Mutating a nanobody against a DUF3227 domain-containing protein

The target is a DUF3227 domain-containing protein from the TACK group, or possibly one domain of it.

Target sequence: MEYSTLRKVIKDSIESGLSVLGDGPKDAIITHFLKRYRLRSLEDVAEYSKEFEEFLKLVFGAGAMYLLKAIVKKMFENLDLEYISTEMSFSEAVSEVRKMVKPIR

Starting nanobody, numbered sequentially rather than by an antibody scheme: QVQLQESGGGLVQAGGSLRLSCAVSGSISNLLSVGWYRQAPGKQREFVASISTRGTTRYRDSVKGRFTISRDNAKNTVYLQMNSLKPEDTAVYYCNAIVENPVIPIIDDEYWGQGTQVTVSS

Backbone model:
């Protein structure tokens, strides 16, 4: 898998997972996250997964866990992977799927 | 209110070096990060580098290994050391601060300096 494909999968999975909040709240969360961490796109979460996890915890407190798990589930579905739903954090899940990226020559 | 004052711009030949300074003053107790952006005529403003108050740095790929961002906490000043300068680095460089809102912490305020010109001749 190309790294650019993984970056797009991460972006799409975040948008899908946050859509349960409605388009307004989803767009606000994304806008404020990107501003806070000086990022151009949710694709950058491939390198900043801990920051995204921290931001959702800032906004939702304990409720962030449910959103983060929904996003991880979407990410594994989009990669045709079996999702084991229990103990993997969002940043651990991103680290795991990055291992599927082909080395650049 | 937060004020940002850039300095250190100028004219330099390709391969040369400059150090930009951003002095940060005002209500800075909730400062999260300071960054550098640049804009060449007719182009979009682009991210160059940033440093958080915790010391985490980030760089645009095209400047990695050539530019170094650092912070002097005693002076509340952020530096951008620019080495191996190329003509494509020619731009107005802007300092930017992200400050956490003291009332609603997830809503951050953004402040910009006036910019300093960097010109790299071939």
């Amino acid at each position: 898998m190309e790294y650019s494909t993984l970056r797009k999968v991460i972006k799409d999975s975040i948008e899908s997972g946050l859509s349960v909040l409605g388009d307004g709240p989803k767009d606000a969360i994304i806008t404020h996250f990107l501003k806070r961490y000086r990022l151009r796109s949710l694709e950058d979460v491939a390198e900043y997964s801990k920051e995204f996890e921290e931001f959702l915890k800032l906004v939702f407190g304990a409720g962030a866990m449910y959103l983060l798990k929904a996003i991880v589930k979407k990410m594994f579905e989009n990669l045709d992977l079996e999702y084991i739903s229990t103990e993997m954090s969002f940043s651990e899940a991103v680290s795991e799927v990055r291992k599927m990226v082909k080395p650049i020559r | 209110q937060v004020q940002l004052q850039e300095s250190g711009g100028g004219l330099v030949q390709a391969g040369g070096s400059l150090r930009l300074s951003c002095a940060v003053s005002g209500s800075i107790s909730n400062l999260l990060s300071v960054g550098w952006y640049r804009q060449a005529p007719g182009k979009q403003r682009e991210f160059v580098a940033s440093i958080s108050t915790r010391g985490t740095t980030r760089y645009r790929d095209s400047v990695k290994g050539r530019f170094t961002i650092s912070r002097d906490n005693a002076k509340n000043t952020v530096y951008l050391q620019m080495n191996s300068l190329k003509p494509e680095d020619t731009a107005v460089y802007y300092c930017n601060a992200i400050v956490e809102n003291p009332v609603i912490p997830i809503i951050d305020d953004e402040y910009w300096g006036q910019g300093t010109q960097v010109t790299v001749s071939s």

Nothing here is measured; every structure and every effect on binding is predicted.

The R58I/I106V mutant is predicted to bind far less strongly than the starting sequence. In the starting complex, CDR2 Arg58 hydrogen bonds to the backbone of target Tyr37 and Arg38 and rests against target Tyr48, while CDR3 Ile106 lies against target Leu58 and Val59. The mutant cannot be placed reliably on the target. An isoleucine side chain cannot supply arginine's hydrogen bonds, but this pair does not separate the two mutations.

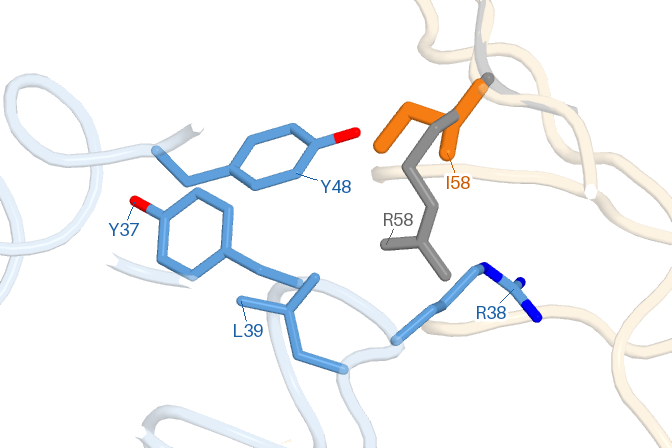
R58I laid onto the earlier pose, with the old side chain gray, the new one orange, and target Tyr37, Arg38, Leu39 and Tyr48 blue. The close-ups each come from a single predicted structure, whose polar contacts are dashed; the text counts only contacts that most of the models share.

S33R is expected to be a much worse binder than the parent sequence. CDR1 Ser33 holds target Arg38 through both backbone and side-chain hydrogen bonds, and with arginine in its place no dependable binding mode emerges. A long, positive side chain likely crowds and repels the target arginine.

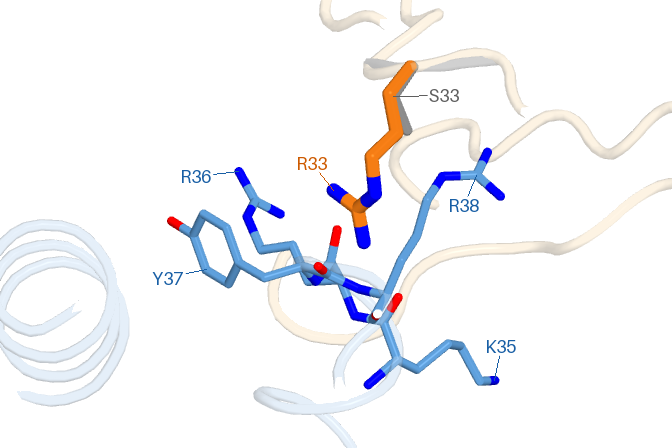
S33R laid onto the earlier pose, with target Lys35, Arg36, Tyr37 and Arg38.

Mutant G35S has far lower predicted affinity than the parent sequence. CDR1 Gly35 only grazes target Arg38, yet the serine version has no well-defined complex. The absence of a side chain may be what leaves room for that arginine.

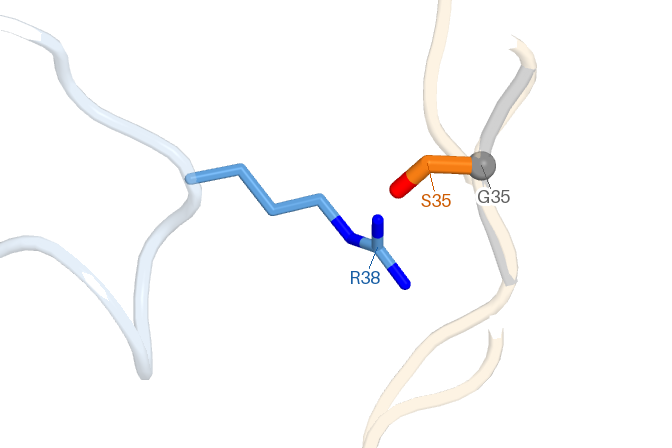
G35S laid onto the earlier pose, with target Arg38.

Following I98W, affinity is predicted to fall sharply relative to the parent sequence. CDR3 Ile98 sits against target Arg38, whereas the placement of the tryptophan mutant is uncertain. Tryptophan can stack well on arginine, but its ring is probably too bulky here.

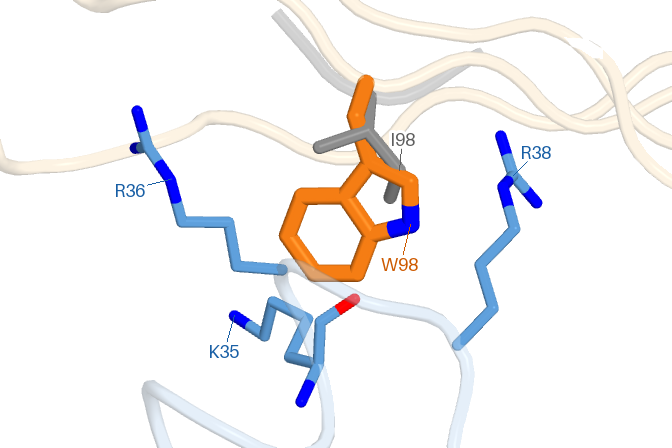
I98W laid onto the earlier pose, with target Lys35, Arg36 and Arg38.

The D108V mutant is predicted to bind far more strongly, and it becomes the parent sequence. CDR3 Asp108 forms a salt bridge with target Arg36. Valine gives this up, lies against target Lys35 and Arg36, and gains a backbone hydrogen bond to target His32. Lysine and arginine have long hydrocarbon stems, and covering them may be worth more than a salt bridge whose partners must shed water to meet.

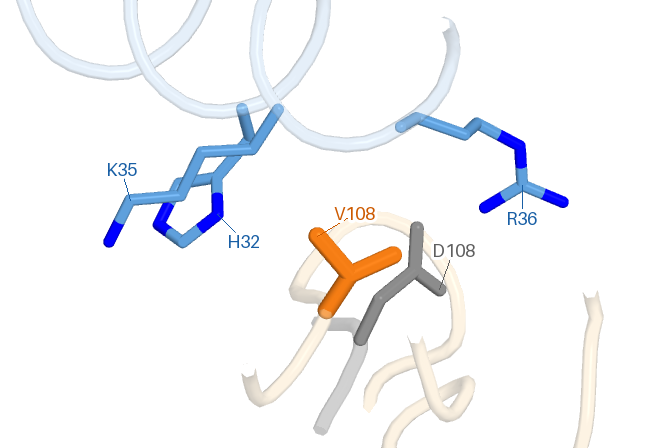
D108V with target His32, Lys35 and Arg36.

G35L is modelled as a much worse binder than the new parent sequence. Leucine presses on target Arg38, which glycine hardly reaches, and the nanobody shifts. Binder Ser33 loses its hydrogen bonds to that arginine, and binder Arg58 loses its bond to the backbone of target Tyr37. Binder Ser52 picks up target Tyr37 and Glu51, but binder Arg54 comes close to the like-charged target Lys50. As with serine, a side chain at position 35 seems to take space that target Arg38 needs.

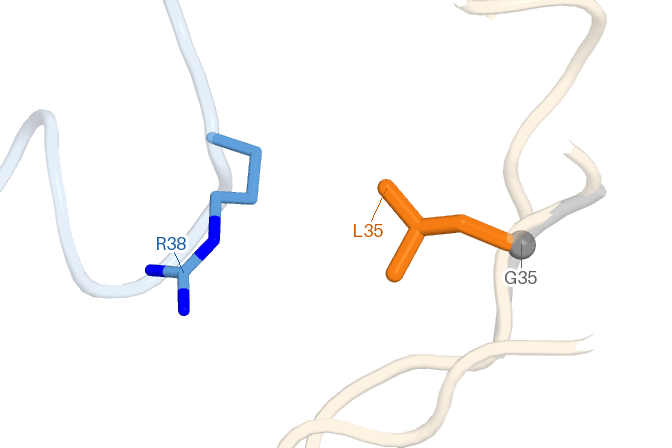
G35L with target Arg38, the old binder laid onto the new pose.

Mutant S50E/I98Q has far lower computed affinity than the parent sequence. Binder Ser50, in CDR2, and Ile98 both touch target Arg38, and the double mutant finds no convincing placement. Glutamate offers a complementary charge but may not fit, and glutamine, like tryptophan, lacks isoleucine's compact aliphatic shape. Either mutation could be responsible.

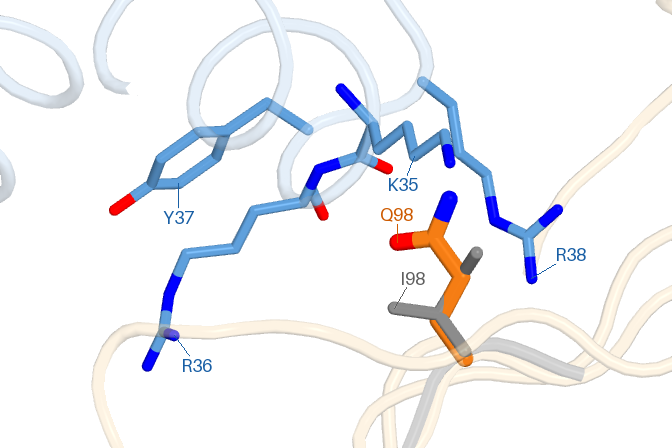
I98Q laid onto the earlier pose, with target Lys35, Arg36, Tyr37 and Arg38.

Following R54L, predicted affinity increases, and the mutation joins D108V in the parent sequence. CDR2 Arg54 has no lasting target contact, while leucine settles against Lys50, Glu51 and Glu54 on a target helix. Binder Ser52 gains contact with target Tyr37 and a hydrogen bond to target Glu51. Binder Tyr37 trades its hydrogen bond to target Arg38 for packing, and binder Arg58 loses its packing on that arginine and its bond to the target Tyr37 backbone. Leucine probably suits the hydrocarbon parts of the charged helix residues, and it also removes a positive charge near target Lys50.

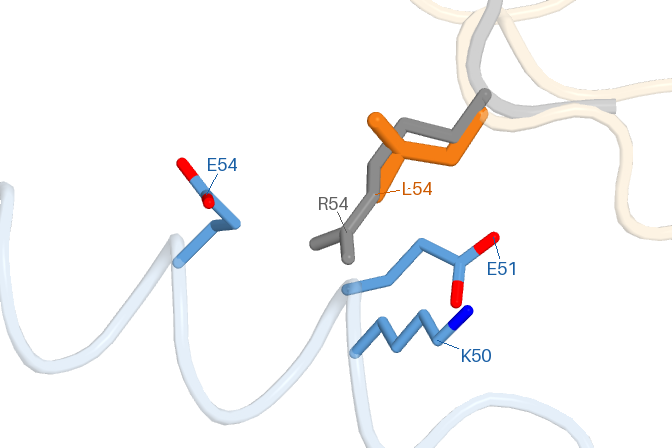
R54L with target Lys50, Glu51 and Glu54, the old binder laid onto the new pose.

The S52L/T56D mutant is predicted to bind less strongly than the parent sequence. CDR2 Ser52 and Thr56 both hydrogen bond to target Glu51, and they touch target Tyr37 and Tyr48, respectively. The mutant docks differently: Leu52 meets target Asp27 and Ile30, while Asp56 forms a salt bridge with target Lys11, touches target Ser41 and bonds to the backbone of target Leu42. Removing both hydroxyls and putting an acid beside target Glu51 plausibly disfavors the original arrangement.

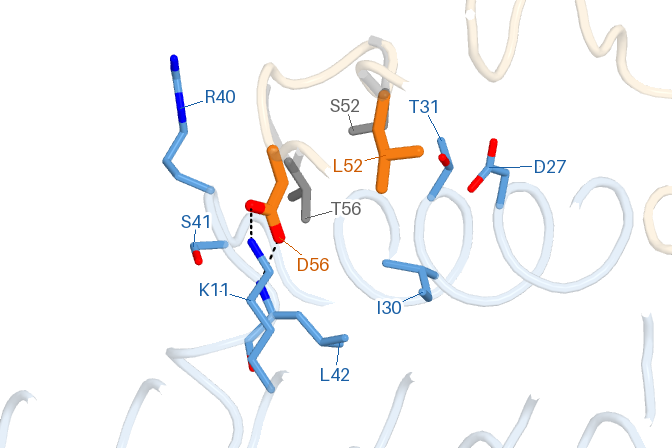
S52L/T56D with target Lys11, Asp27, Ile30, Ser41 and Leu42, the old binder laid onto the new pose.

S33D is expected to be a much worse binder than the parent sequence. Aspartate keeps the backbone hydrogen bond to target Arg38 and replaces serine's side-chain bond with a salt bridge. Binder Tyr37 and Arg58 gain hydrogen bonds, but binder Tyr37 stops packing against target Arg38 and binder Ser52 lets go of target Tyr37 and Glu51. These exchanges do not readily explain so large a drop. Burying a charge in a close-fitting site may cost more than the salt bridge returns.

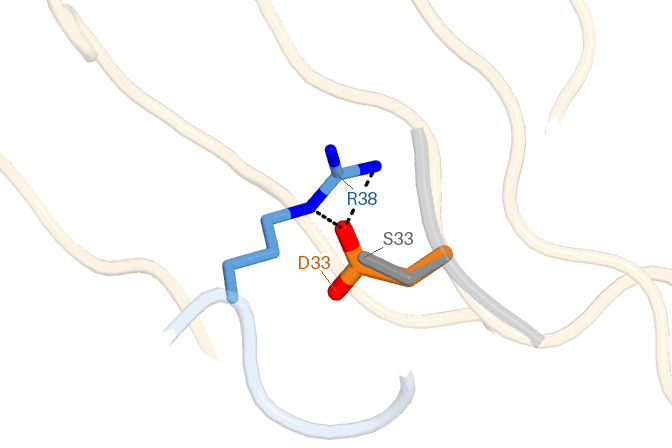
S33D with target Arg38, the old binder laid onto the new pose.

Mutant L32F/G35D has far lower expected affinity than the parent sequence. CDR1 Leu32 rests on target Arg36 and Gly35 borders target Arg38, but the mutant gives no trustworthy complex. Aspartate fits the pattern of poorly tolerated side chains at position 35, though the effect of phenylalanine alone is unknown.

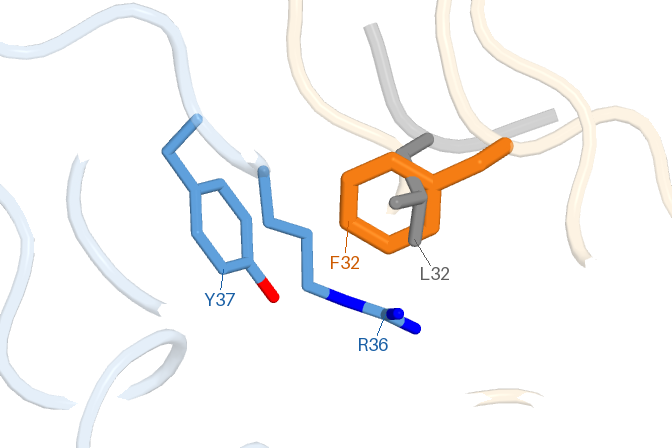
L32F with target Arg36 and Tyr37.

Following S33D/V34D, modelled affinity drops steeply from that of the parent sequence. Binder Asp33 again forms a salt bridge with target Arg38, with the same surrounding gains and losses as S33D alone. Binder residue 34 only brushes that arginine as either valine or aspartate, and the second acid offers no apparent rescue.

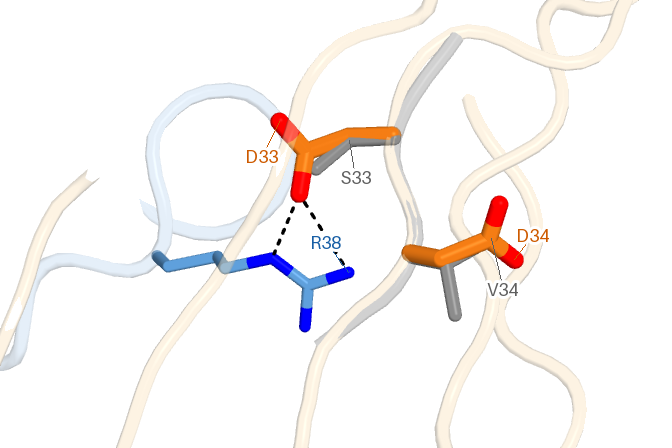
S33D/V34D with target Arg38, the old binder laid onto the new pose.

The L54R/I106V mutant is predicted to bind less strongly than the parent sequence. Restoring binder Arg54 removes the packing against target Lys50, Glu51 and Glu54, and binder Ser52 loses its contacts too. Binder Ile106 touches target His32, Phe55 and Val59, whereas valine touches target Phe55, Leu58 and Val59. The contact changes largely undo those of R54L, which suggests that the reversion matters.

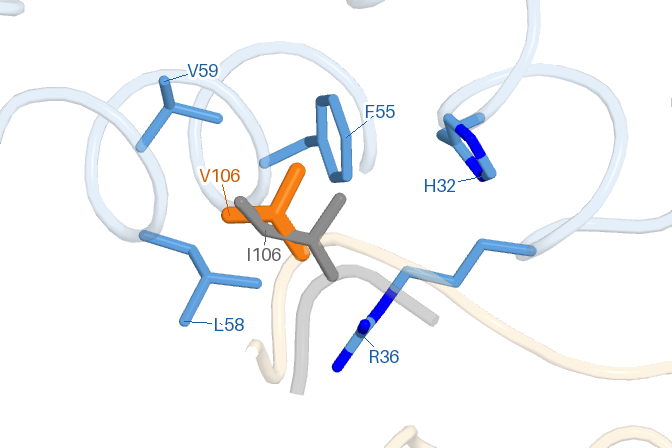
I106V from the double mutant, with target His32, Arg36, Phe55, Leu58 and Val59.

I106V alone is predicted to be about neutral for binding, and the parent sequence keeps isoleucine. Valine stays against target His32 and Phe55 but no longer reaches target Val59. This largely hydrophobic patch appears to accept either branched side chain, which points to L54R as the cause of the preceding loss. It also casts suspicion on R58I in the first mutant, although the background there differs.

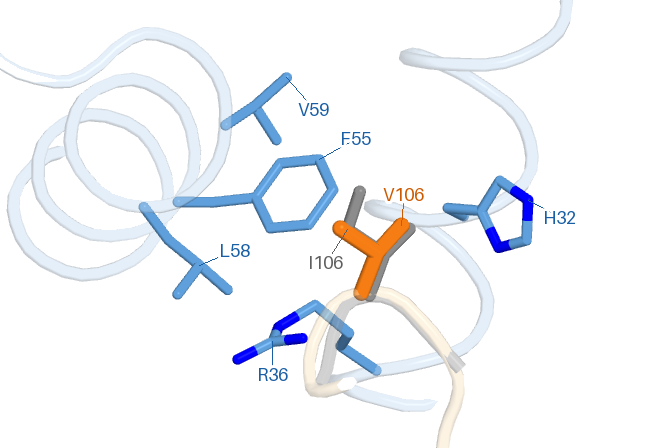
I106V with target His32, Arg36, Phe55, Leu58 and Val59.

Mutant S33E/R58E has far lower predicted affinity than the parent sequence. Binder Ser33 hydrogen bonds to target Arg38, while binder Arg58 bonds to that residue's backbone and lies against target Leu39 and Tyr48. With both replaced, the binding mode is unresolved. Glutamate is probably too large and charged for position 33, and it cannot stand in for arginine as a hydrogen bond donor at 58, but the share of each is unclear.

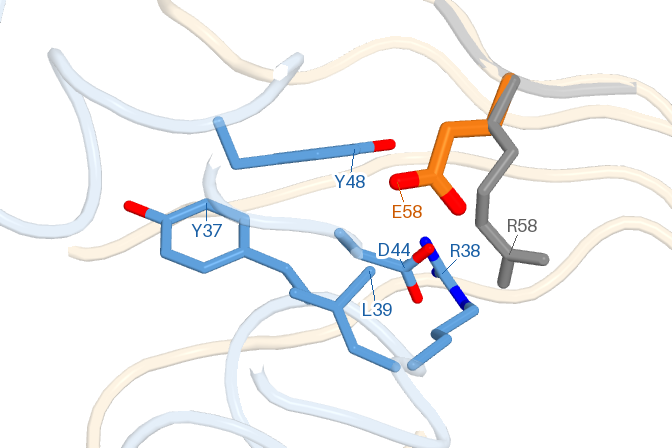
R58E laid onto the earlier pose, with target Tyr37, Arg38, Leu39, Asp44 and Tyr48.

Following T53S/V108S, affinity is predicted to increase over the parent sequence, and both mutations are kept. CDR2 Thr53 has no consistent target contact, and serine only skims target Tyr37. At binder position 108, valine's packing against target Lys35 and Arg36 gives way to a backbone hydrogen bond to Lys35. Binder Tyr37 returns from packing to hydrogen bonding with target Arg38, and binder Asn96 gains packing against that arginine. Binder Arg58 and Glu100 lose their packing against target Tyr48 and Arg36, respectively. Neither mutation can be credited alone, but a small, uncharged residue at 108 may matter more than a hydrophobic one.

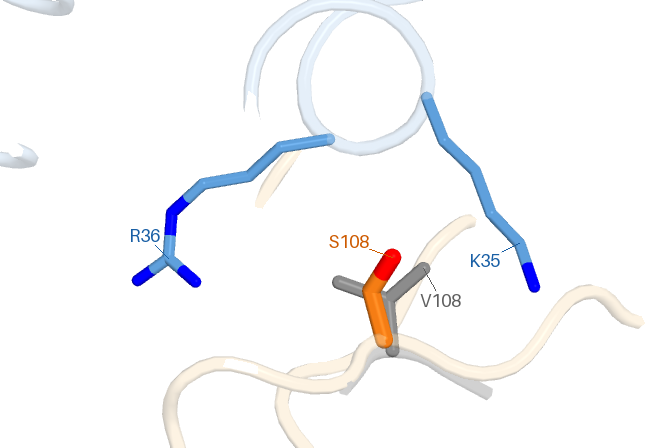
V108S with target Lys35 and Arg36.

This mutant is the best design overall. It differs from the start by T53S/R54L/D108S, is predicted to bind far more strongly, and has a confidently modelled interface.

Final sequence: QVQLQESGGGLVQAGGSLRLSCAVSGSISNLLSVGWYRQAPGKQREFVASISSLGTTRYRDSVKGRFTISRDNAKNTVYLQMNSLKPEDTAVYYCNAIVENPVIPIISDEYWGQGTQVTVSS

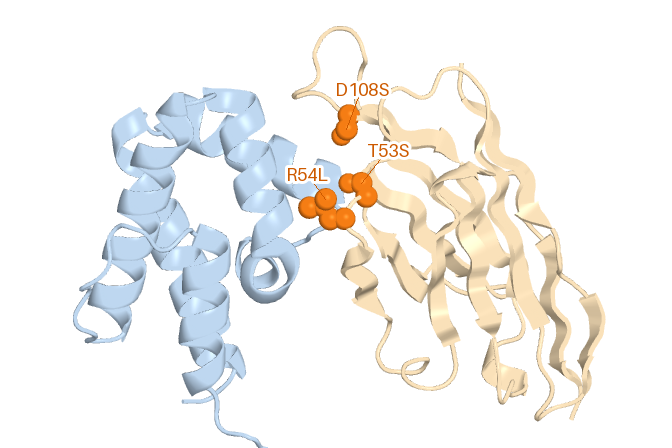
The whole final complex, with the target pale blue, the binder pale orange and the side chains that differ from the start as orange spheres.

The predictions favor a close-fitting, uncharged site around target Arg38, with hydrogen bonds from binder Ser33, Tyr37 and Asn96, aliphatic packing from Ile98, and space left by Gly35. Binder Arg58 holds the backbone of the same target loop. Next to it, target Arg36 is met by binder Leu32, Ile98, the backbone of Pro105 and a salt bridge from Glu100.

Along the target helices, the predictions favor leucine over arginine at binder position 54, and the hydroxyls of Ser52 and Thr56 facing target Glu51. They also favor a branched hydrophobic residue at 106 against target His32 and Phe55, and a small neutral residue at 108 beside target Lys35. They argue against added bulk at binder positions 33, 35 and 98, and against adding acids simply because target Arg38 is positive: every mutant that does so is predicted to bind far more weakly, even when a salt bridge forms.